# Fitting an antibody Fv to an FeS cluster biogenesis protein

An aspartate just beyond the end of a helix, following a pair of glutamines, was the landmark of this site on an FeS cluster biogenesis domain-containing protein. The helix mixed polar and aliphatic side chains, and beside it lay two stretches of strand joined by an acidic loop.

Target sequence: MLTMTENAILVIRDLANQQDVAEAGGLRIAADTDAGSLSIELVEQPIQGDQVVDNQGARIFLDSDAAELLNDTSMDATVDDEGIVQFGFTEQE

Starting antibody Fv: VH: QVQLQESGPGLVKPSQTLSLTCSFSGFSSSSSFYKWGWIRQPSGKGLEWLAYIIYSGSTIYNPSLKSRLTISKDTSKNQVSLKITSVTAADTAVYFCARREIVFREYWGQGTLVTVSS VL: DIQMTQSTSSLSASVGDRVTITCRASQRISDFLAWYQQKPGKAVKLLIYYASYLQSGVPSRFSGSGSGTDYTLTISSLQQEDFATYFCQQFYNPRWTFGQGTKLEIK

Predicted complex (target, then binder):
């Protein structure tokens, strides 16, 4: 199951709060297997069938492809000097 | 390096419109996920949030004042503005602009006093 | 709206004292709480965010704790420069509200 670093928890909570996303909302990650990429967006609620990962109010919603791809993965977030958020994924250990 | 400065009329007559401007510098033009807000403090009293505008342009207003407030952002002029219509003596306060960025990087101006008096 | 109550409006203490300032929310706010310091004639300064995280540049004698509806700001060893008014603020929902403030006077 996908886990989150402390920085990822803070960033995801802040993103939802700053965008006034509903309390049931969070960050949705979907896999585009044709493009070989992930899409990440703030949503007001999960889609039916999403895996929900919730740590201290930081919510991530994964479609089935993303849930499989990011299994045993840790998500991190960094904020650069210009205030731009970047997400990273590493294997759990 | 980051700078925020409020400017306003100092004195406004009752029933007029109060216009405030926050001029800012030192923020990246590519920044996202921020809010610009206005907060006021009547003399000897607590802070009252008035409005904010987020980086996408969406606005949120204090419901007790909502019909009288307009917040706007002009990125080309590096300004955020607030208008309060139909002012009364109750609108006399120090007015602050503030910016909140992700992971609670937060910046406040020094405030500008506005007095509503005949 | 979520009401934030600071039951103590004024507090006196000596340099070196441990000081605790409390804040209560009218509903659970899930640690979406910030603490601010305001000195006369000065800009408002963020001290603590998410109930317990210390803002960069804030002295380590400041700390925050609490959960649910009850939150505290603690100054472990009061210094001369800590004379100020302290406010809590909830940001659990978009309609930010502040406590009325607790004025800390140094004897």
């Amino acid at each position: 199951m996908l886990t989150m670093t402390e920085n990822a928890i803070l960033v995801i909570r802040d993103l939802a709060n700053q965008q006034d996303v509903a309390e049931a909302g969070g960050l949705r990650i979907a896999a585009d297997t044709d493009a070989g990429s992930l899409s990440i967006e703030l949503v007001e609620q999960p889609i039916q069938g999403d895996q929900v990962v919730d740590n201290q109010g930081a919510r991530i919603f994964l479609d089935s492809d993303a849930a499989e791809l990011l299994n045993d993965t840790s998500m991190d977030a960094t904020v650069d000097d210009e205030g731009i958020v970047q997400f990273g994924f590493t294997e759990q250990e | 390096q980051v700078q925020l400065q409020e400017s306003g009329p100092g004195l406004v007559k009752p029933s007029q419109t109060l216009s405030l401007t926050c001029s800012f510098s030192g923020f990246s033009s590519s920044s996202s996920f921020y809010k610009w807000g206005w907060i006021r403090q009547p003399s000897g009293k607590g802070l009252e949030w008035l409005a904010y505008i987020i980086y996408s342009g969406s606005t949120i207003y204090n419901p007790s004042l909502k019909s009288r407030l307009t917040i706007s952002k002009d990125t080309s002029k590096n300004q955020v503005s607030l208008k309060i219509t139909s002012v009364t003596a109750a609108d006399t306060a120090v007015y602050f602009c503030a910016r909140r960025e992700i992971v609670f990087r937060e910046y406040w101006g020094q405030g500008t006093l506005v007095t509503v008096s005949s | 709206d979520i009401q934030m109550t600071q039951s103590t409006s004024s507090l006196s203490a000596s340099v070196g004292d441990r000081v605790t300032i409390t804040c209560r929310a009218s509903q659970r706010i899930s640690d979406f709480l910030a603490w601010y310091q305001q000195k006369p004639g000065k800009a408002v300064k963020l001290l603590i965010y998410y109930a317990s995280y210390l803002q960069s540049g804030v002295p380590s004698r400041f700390s925050g704790s609490g959960s649910g509806t009850d939150y505290t700001l603690t100054i472990s060893s009061l210094q001369q420069e800590d004379f100020a008014t302290y406010f809590c603020q909830q940001f659990y929902n978009p309609r930010w509200t502040f406590g009325q403030g607790t004025k800390l006077e140094i004897k």

Nothing here was measured at the bench; all structures and binding effects were computed. Residues are numbered sequentially along each chain, without an antibody numbering scheme. Each variant was made from and compared with the parent sequence, meaning the best design up to that point.

## 1. Heavy-chain Lys35Met

Heavy-chain Lys35Met removed a positive charge from CDR-H1. The starting design could not be placed reliably on the target, so the lysine's partners were unknown. The mutation was predicted to make binding weaker and was dropped. The variant had no dependable pose either, leaving the lost charge as only a possible cause.

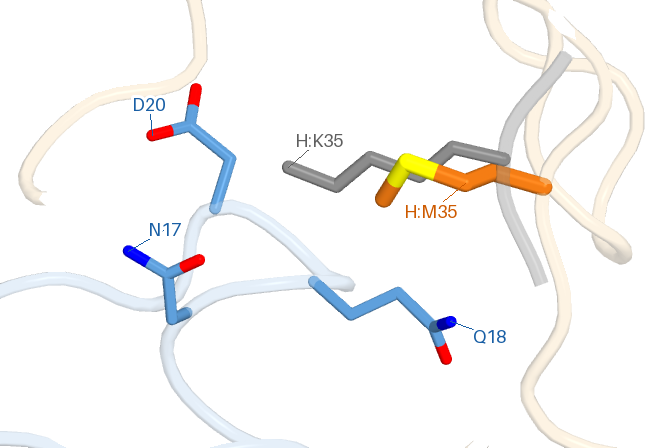
Heavy-chain Lys35Met, with the old side chain in gray, the new one in orange, and target Asn17, Gln18 and Asp20 in blue. Dashes in these pictures mark polar contacts in a single prediction; a bond that most other predictions lack is treated as absent in the text.

## 2. Heavy-chain Val103Tyr and Arg105Tyr

Heavy-chain Val103Tyr and Arg105Tyr put two aromatic rings into CDR-H3, replacing a small hydrophobic residue and a cation whose contacts were undefined. The computed result was a probable impairment, and the parent sequence stayed. With the complex still unresolved, neither tyrosine could be singled out.

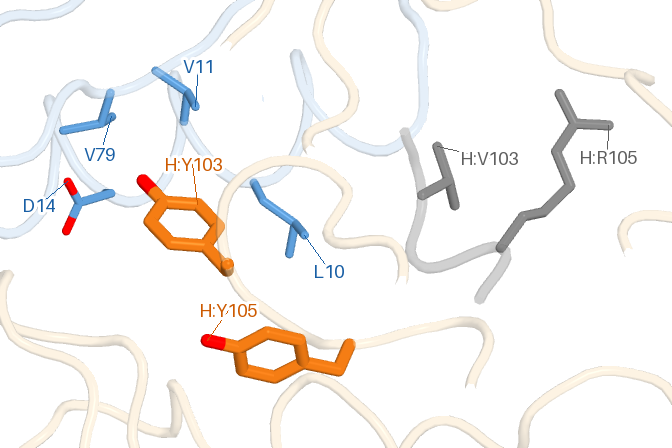
Heavy-chain Val103Tyr and Arg105Tyr near target Leu10, Val11, Asp14 and Val79, with the old binder laid onto the new pose.

## 3. Heavy-chain Arg100Pro and light-chain Phe32Tyr

Heavy-chain Arg100Pro constrained the CDR-H3 backbone, while light-chain Phe32Tyr added a hydroxyl in CDR-L1. Neither original residue had assignable partners. The variant's predicted affinity decreased, and the pair was discarded. No trustworthy pose emerged to explain the loss, which could have come from either mutation.

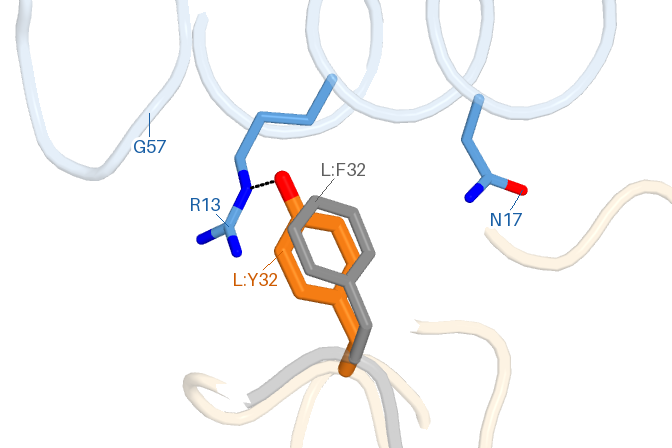
Light-chain Phe32Tyr with target Arg13, Asn17 and Gly57.

## 4. Light-chain Phe91Thr

Light-chain Phe91Thr exchanged a CDR-L3 ring, whose contacts were unknown, for a small polar side chain. Modelled engagement of the target was reduced relative to the parent sequence, so phenylalanine remained. Lost aromatic surface may have mattered, but the placement was too uncertain to say where.

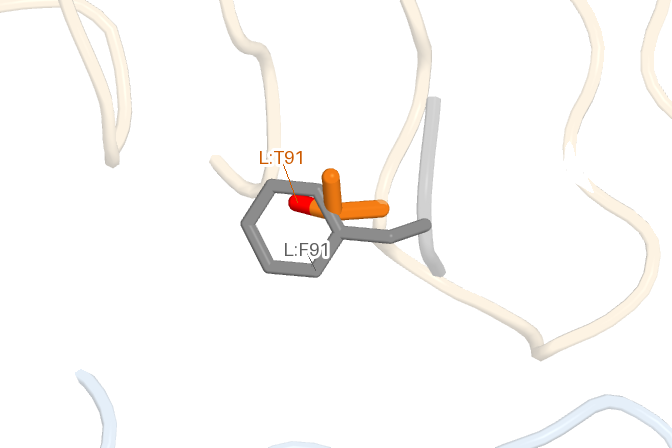
Light-chain Phe91Thr, with the old binder laid onto the new pose and no target residue close enough to draw.

## 5. Heavy-chain Ser32Leu and Glu101Gln

Heavy-chain Ser32Leu made CDR-H1 more hydrophobic, and heavy-chain Glu101Gln neutralized an acid in CDR-H3, again with no starting contacts to consult. Together they made predicted binding weaker, and neither was kept. The model offered no reliable geometry to explain why.

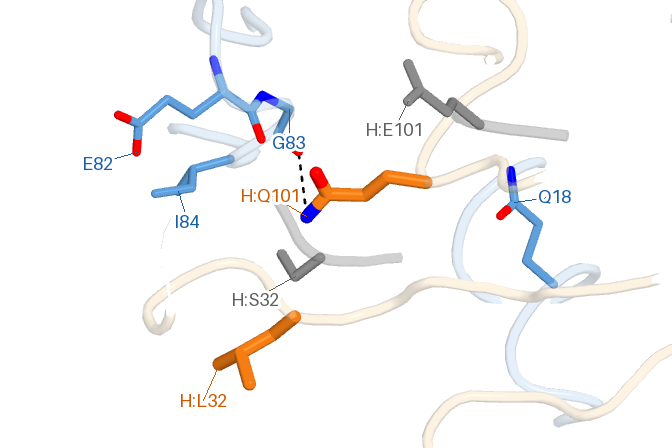
Heavy-chain Glu101Gln and Ser32Leu with target Gln18, Glu82, Gly83 and Ile84.

## 6. Heavy-chain Ser32Lys

Heavy-chain Ser32Lys replaced the same CDR-H1 serine, still without known partners, with a long cationic side chain. The prediction was a probable improvement, and this became the parent sequence. The Fv now took a definable pose, in which the lysine just grazed target Gly83. So slight a contact hardly explained the gain, although attraction to the neighbouring acidic loop would fit, and the earlier leucine could not have offered that.

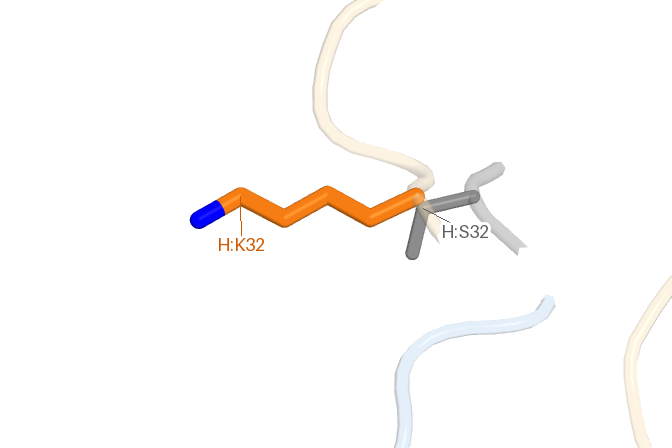
Heavy-chain Ser32Lys, with no target residue near enough to be shown.

## 7. Heavy-chain Ser31Phe

Heavy-chain Ser31Phe enlarged the adjacent CDR-H1 serine, which had brushed target Glu82 and Gly83. Predicted affinity decreased sharply, and the serine stayed. The Fv no longer had a credible placement, perhaps because a bulky nonpolar ring was poorly accommodated beside the acidic loop.

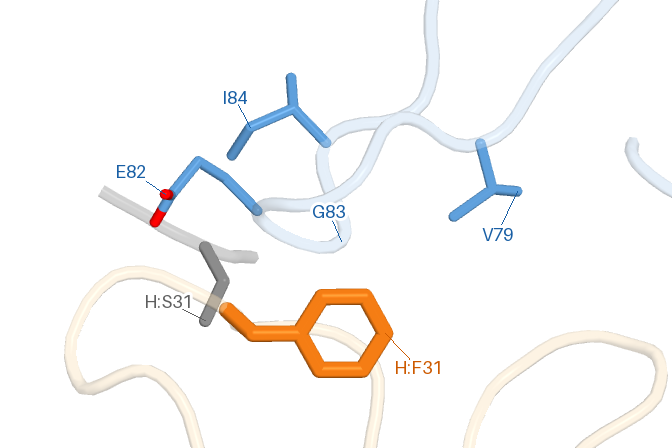
Heavy-chain Ser31Phe with target Val79, Glu82, Gly83 and Ile84.

## 8. Heavy-chain Ser28Arg and Tyr55Lys

Heavy-chain Ser28Arg in CDR-H1 and Tyr55Lys in CDR-H2 added two positive charges. The serine had rested against target Glu82, and the tyrosine had skimmed target Gln19. Computed engagement fell far below that of the parent sequence, which was retained. The pose became uncertain and the two effects could not be separated, but extra positive charge was apparently no general recipe for this acidic site.

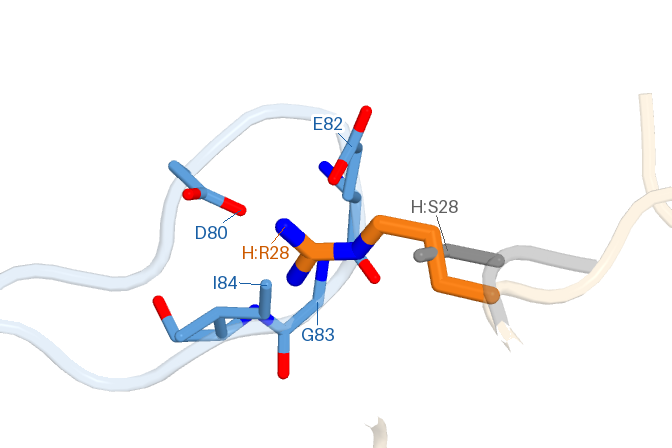
Heavy-chain Ser28Arg near target Asp80, Glu82, Gly83 and Ile84, with the variant laid onto the earlier design's pose.

## 9. Light-chain Ser30Phe

Light-chain Ser30Phe altered a CDR-L1 residue that made a backbone hydrogen bond to target Arg13. It was predicted to make binding much weaker and was set aside. No convincing pose remained. A backbone bond can in principle survive a side-chain swap, so the ring may have prevented the loop from approaching the helix closely.

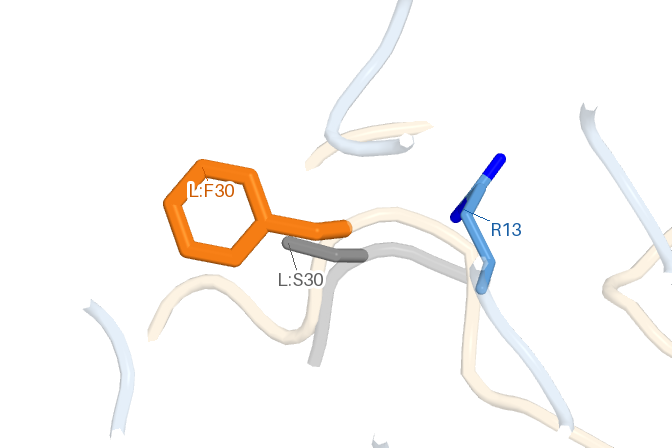
Light-chain Ser30Phe with target Arg13.

## 10. Heavy-chain Val103Leu

Heavy-chain Val103Leu added one carbon in CDR-H3, where valine had lain against target Val79 and made a backbone hydrogen bond to target Asp14. The modelled effect was a probable improvement, and leucine entered the parent sequence. It kept both interactions while also packing against target Leu10, Val11 and Asp14. Its longer reach seemed to fill the hydrophobic space between helix and strand more completely.

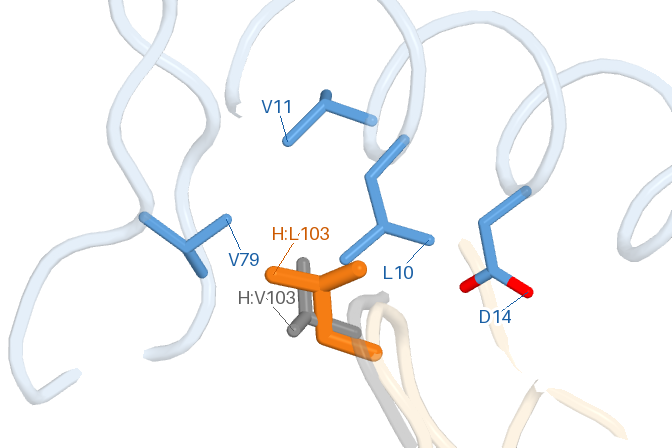
Heavy-chain Val103Leu with target Leu10, Val11, Asp14 and Val79.

## 11. Heavy-chain Lys35Glu

Heavy-chain Lys35Glu reversed the charge of a CDR-H1 lysine that now lay along target Gln18 and formed a salt bridge with target Asp20. The variant's expected affinity decreased greatly, so lysine was retained. The complex could no longer be modelled with confidence. Repulsion between the two carboxylates was the likely cause, and a need for positive charge would also account for the earlier methionine result.

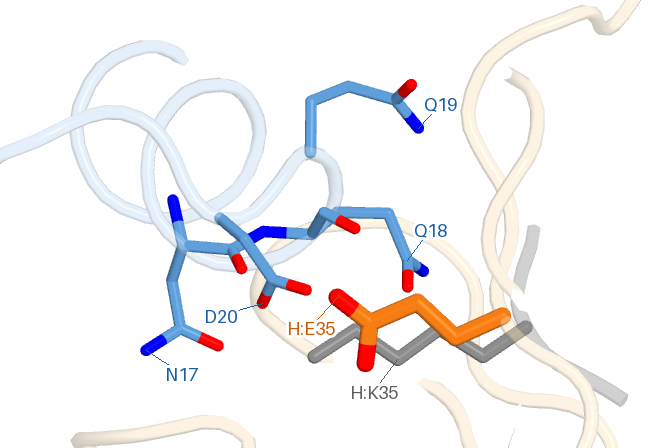
Heavy-chain Lys35Glu near target Asn17, Gln18, Gln19 and Asp20, with the variant laid onto the earlier design's pose.

## 12. Heavy-chain Leu103Ser

Heavy-chain Leu103Ser put a small hydroxyl-bearing residue where the CDR-H3 leucine had contacted target Leu10, Val11, Asp14 and Val79. Predicted engagement was greatly reduced relative to the parent sequence, and leucine stayed. The variant lacked a settled pose. Serine presumably offered too little nonpolar surface for a patch that valine had covered partly and leucine more fully.

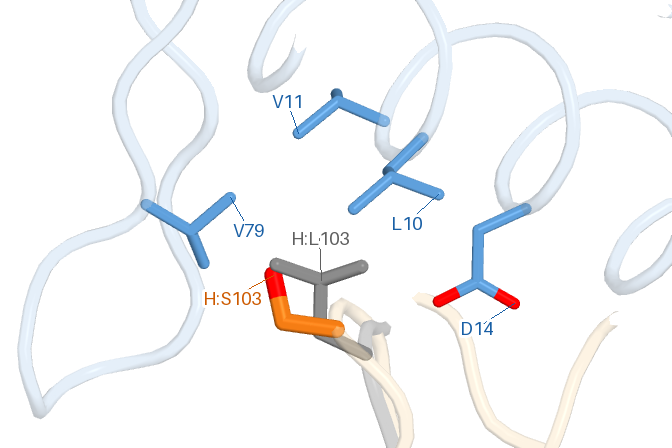
Heavy-chain Leu103Ser with target Leu10, Val11, Asp14 and Val79.

## 13. Heavy-chain Lys35Arg

Heavy-chain Lys35Arg changed the shape of the cation that lay against target Gln18 and paired with target Asp20. It made predicted binding essentially no different, and the parent sequence kept lysine. Arginine preserved both interactions and hydrogen-bonded to the backbone of target Asn17 and Gln18, while heavy-chain Tyr52 lost its packing against target Asp20. These changes may have cancelled. Across all four residues tried here, positive charge appeared to be what counted.

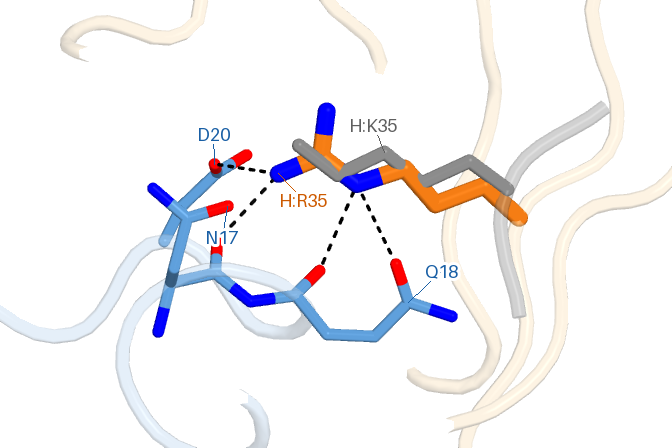
Heavy-chain Lys35Arg with target Asn17, Gln18 and Asp20.

## 14. Heavy-chain Ile54Gln and Ile102Tyr

Heavy-chain Ile54Gln introduced an amide where CDR-H2 had leaned on target Gln19. Heavy-chain Ile102Tyr enlarged a CDR-H3 residue nestled among target Asp14, Leu15, Gln18, Val79 and Val85. The calculation indicated a probable impairment, and a large one, so both were dropped. No reliable pose survived. Tyrosine may have overfilled the space between helix and strands, though the glutamine could equally have contributed.

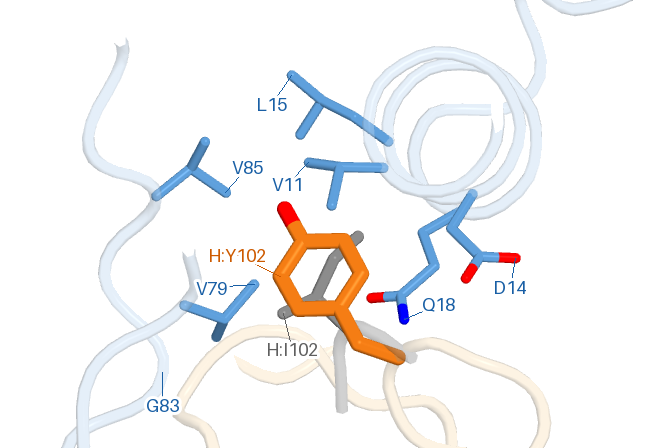
Heavy-chain Ile102Tyr with target Val11, Asp14, Leu15, Gln18, Val79, Gly83 and Val85.

## 15. Heavy-chain Phe33Trp and Arg105Ser

Heavy-chain Phe33Trp expanded a CDR-H1 ring that sat against target Leu15 and Gln19. Heavy-chain Arg105Ser shortened a CDR-H3 residue that had hydrogen-bonded to the backbone of target Asp80 and Asp81 and packed against the latter. Predicted affinity was roughly maintained, and the parent sequence stood.

Tryptophan kept the ring's contacts, reached target Leu42 and made a backbone hydrogen bond to target Gln18, whereas serine found no lasting partner. Elsewhere, heavy-chain Ser31 and Arg100 gained packing against target Gly83 and Gln18, respectively. Gains may have offset the lost arginine contacts, or both mutations may have mattered little.

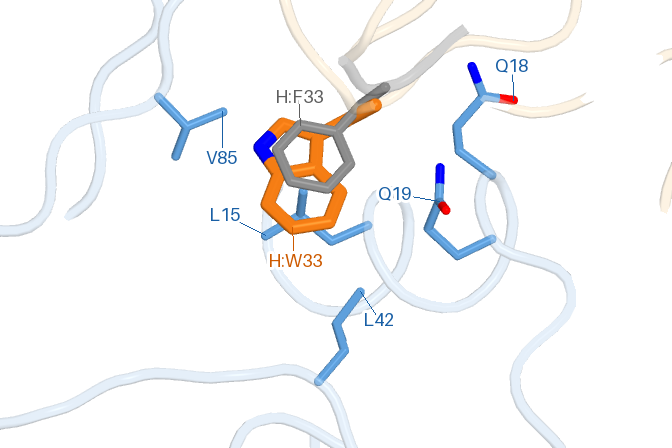
Heavy-chain Phe33Trp with target Leu15, Gln18, Gln19, Leu42 and Val85.

## 16. Heavy-chain Ile60Asn and light-chain Phe32Tyr

Heavy-chain Ile60Asn placed an amide in CDR-H2, where isoleucine had only glanced off target Asp20. Light-chain Phe32Tyr modified the CDR-L1 ring lying against target Arg13 and Asn17. Modelled engagement improved relative to the parent sequence, and both were carried forward.

Asparagine hydrogen-bonded to target Asp20, while tyrosine kept the same packing partners. Heavy-chain Lys35 gained a backbone hydrogen bond to target Gln18, and heavy-chain Ile102 traded contact with target Gln18 for Gly83. A polar partner for the aspartate was a plausible explanation, but neither mutation was tested alone. The tyrosine's presence here did suggest that the loss in variant 3 came from the proline or the different background.

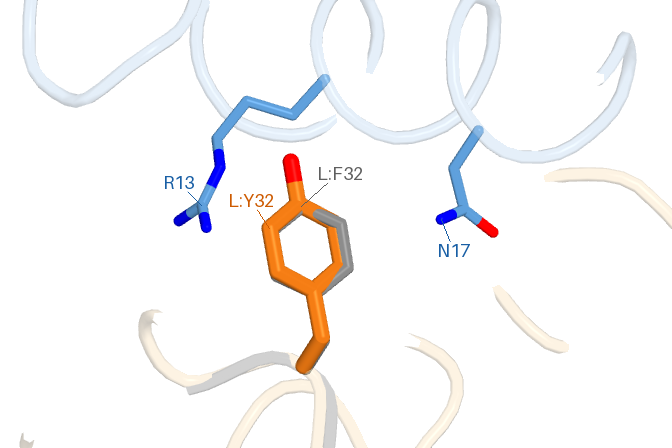
Light-chain Phe32Tyr with target Arg13 and Asn17.

## 17. Heavy-chain Ile102His

Heavy-chain Ile102His put a polar ring in place of the CDR-H3 isoleucine touching target Asp14, Leu15, Val79 and Gly83. It made computed binding far weaker and was rejected. Histidine packed only against target Val79 and Val85, losing the helix. The backbone bond from heavy-chain Lys35 to target Gln18 also disappeared, as did the packing of light-chain Pro94 against target Asp20. An aliphatic side chain here seemed to help seat the wider interface, consistent with the earlier variant carrying tyrosine at this position.

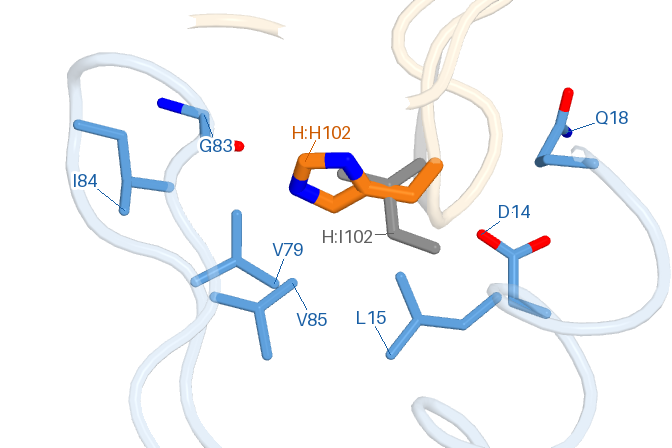
Heavy-chain Ile102His with target Asp14, Leu15, Gln18, Val79, Gly83, Ile84 and Val85.

## 18. Heavy-chain Arg100Lys

Heavy-chain Arg100Lys conserved the charge of a CDR-H3 residue in marginal contact with target Gln18. The prediction was a probable impairment, so arginine remained. Lysine made the same faint contact, but packing was lost between heavy-chain Ile102 and target Gly83, and between light-chain Phe91 and target Asn17. Arginine may have supported the surrounding loops in a way that lysine, and perhaps the earlier proline, could not.

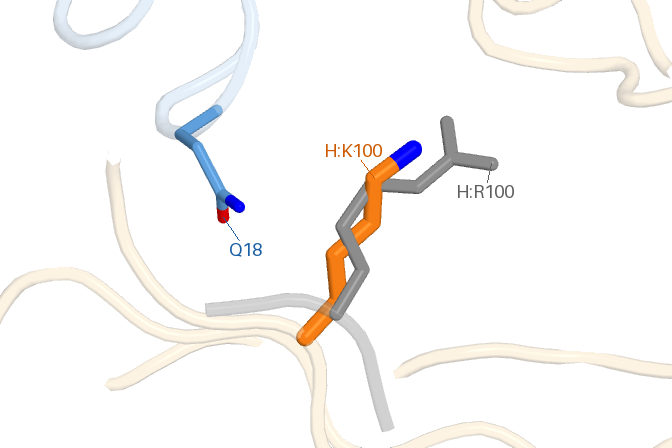
Heavy-chain Arg100Lys with target Gln18.

## The final design and what the target favored

The best design overall was variant 16: VH: QVQLQESGPGLVKPSQTLSLTCSFSGFSSSSKFYKWGWIRQPSGKGLEWLAYIIYSGSTNYNPSLKSRLTISKDTSKNQVSLKITSVTAADTAVYFCARREILFREYWGQGTLVTVSS VL: DIQMTQSTSSLSASVGDRVTITCRASQRISDYLAWYQQKPGKAVKLLIYYASYLQSGVPSRFSGSGSGTDYTLTISSLQQEDFATYFCQQFYNPRWTFGQGTKLEIK

It carried heavy-chain Ser32Lys, Ile60Asn and Val103Leu together with light-chain Phe32Tyr. Its predicted binding was far better than that of the starting design, although confidence in the modelled interface was only moderate.

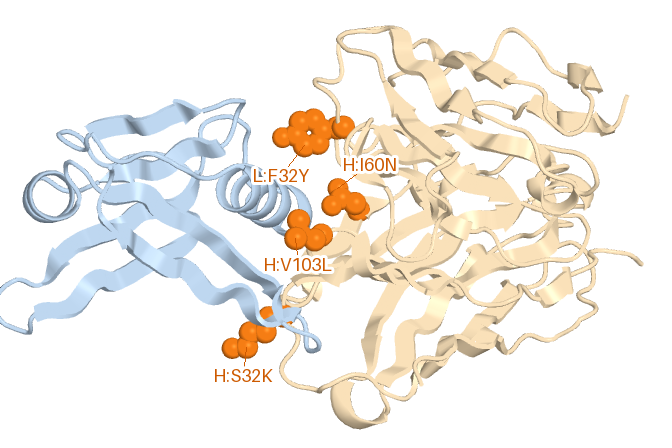
The whole final complex, with the target in pale blue, the binder in pale orange and the side chains that differ from the start as orange spheres.

The predictions favored an aliphatic pair in CDR-H3 bridging the target's helix and strands. Heavy-chain Ile102 covered target Asp14, Leu15, Val79 and Gly83, while heavy-chain Leu103 extended the packing to target Leu10 and Val11. At target Asp20 they favored a cation, either lysine or arginine, at heavy-chain position 35, joined in the final design by hydrogen bonds from heavy-chain Tyr52 and Asn60. They also preferred arginine at heavy-chain position 100 and lysine at heavy-chain position 32, which ended with a backbone hydrogen bond to target Gln19.

Aromatic residues lined the helix in the favored model. Heavy-chain Phe33 met target Leu15 and Gln19, and light-chain Tyr32 and Phe91 met target Asn17. Light-chain Tyr50 and Tyr53, which were never varied, hydrogen-bonded to target Asp14 and Glu6, respectively.

The predictions argued against removing or reversing the charge facing target Asp20, putting polar residues into the aliphatic pair, shrinking light-chain Phe91, and placing bulky rings at heavy-chain Ser31 or light-chain Ser30, where a small side chain appeared to suit the target better.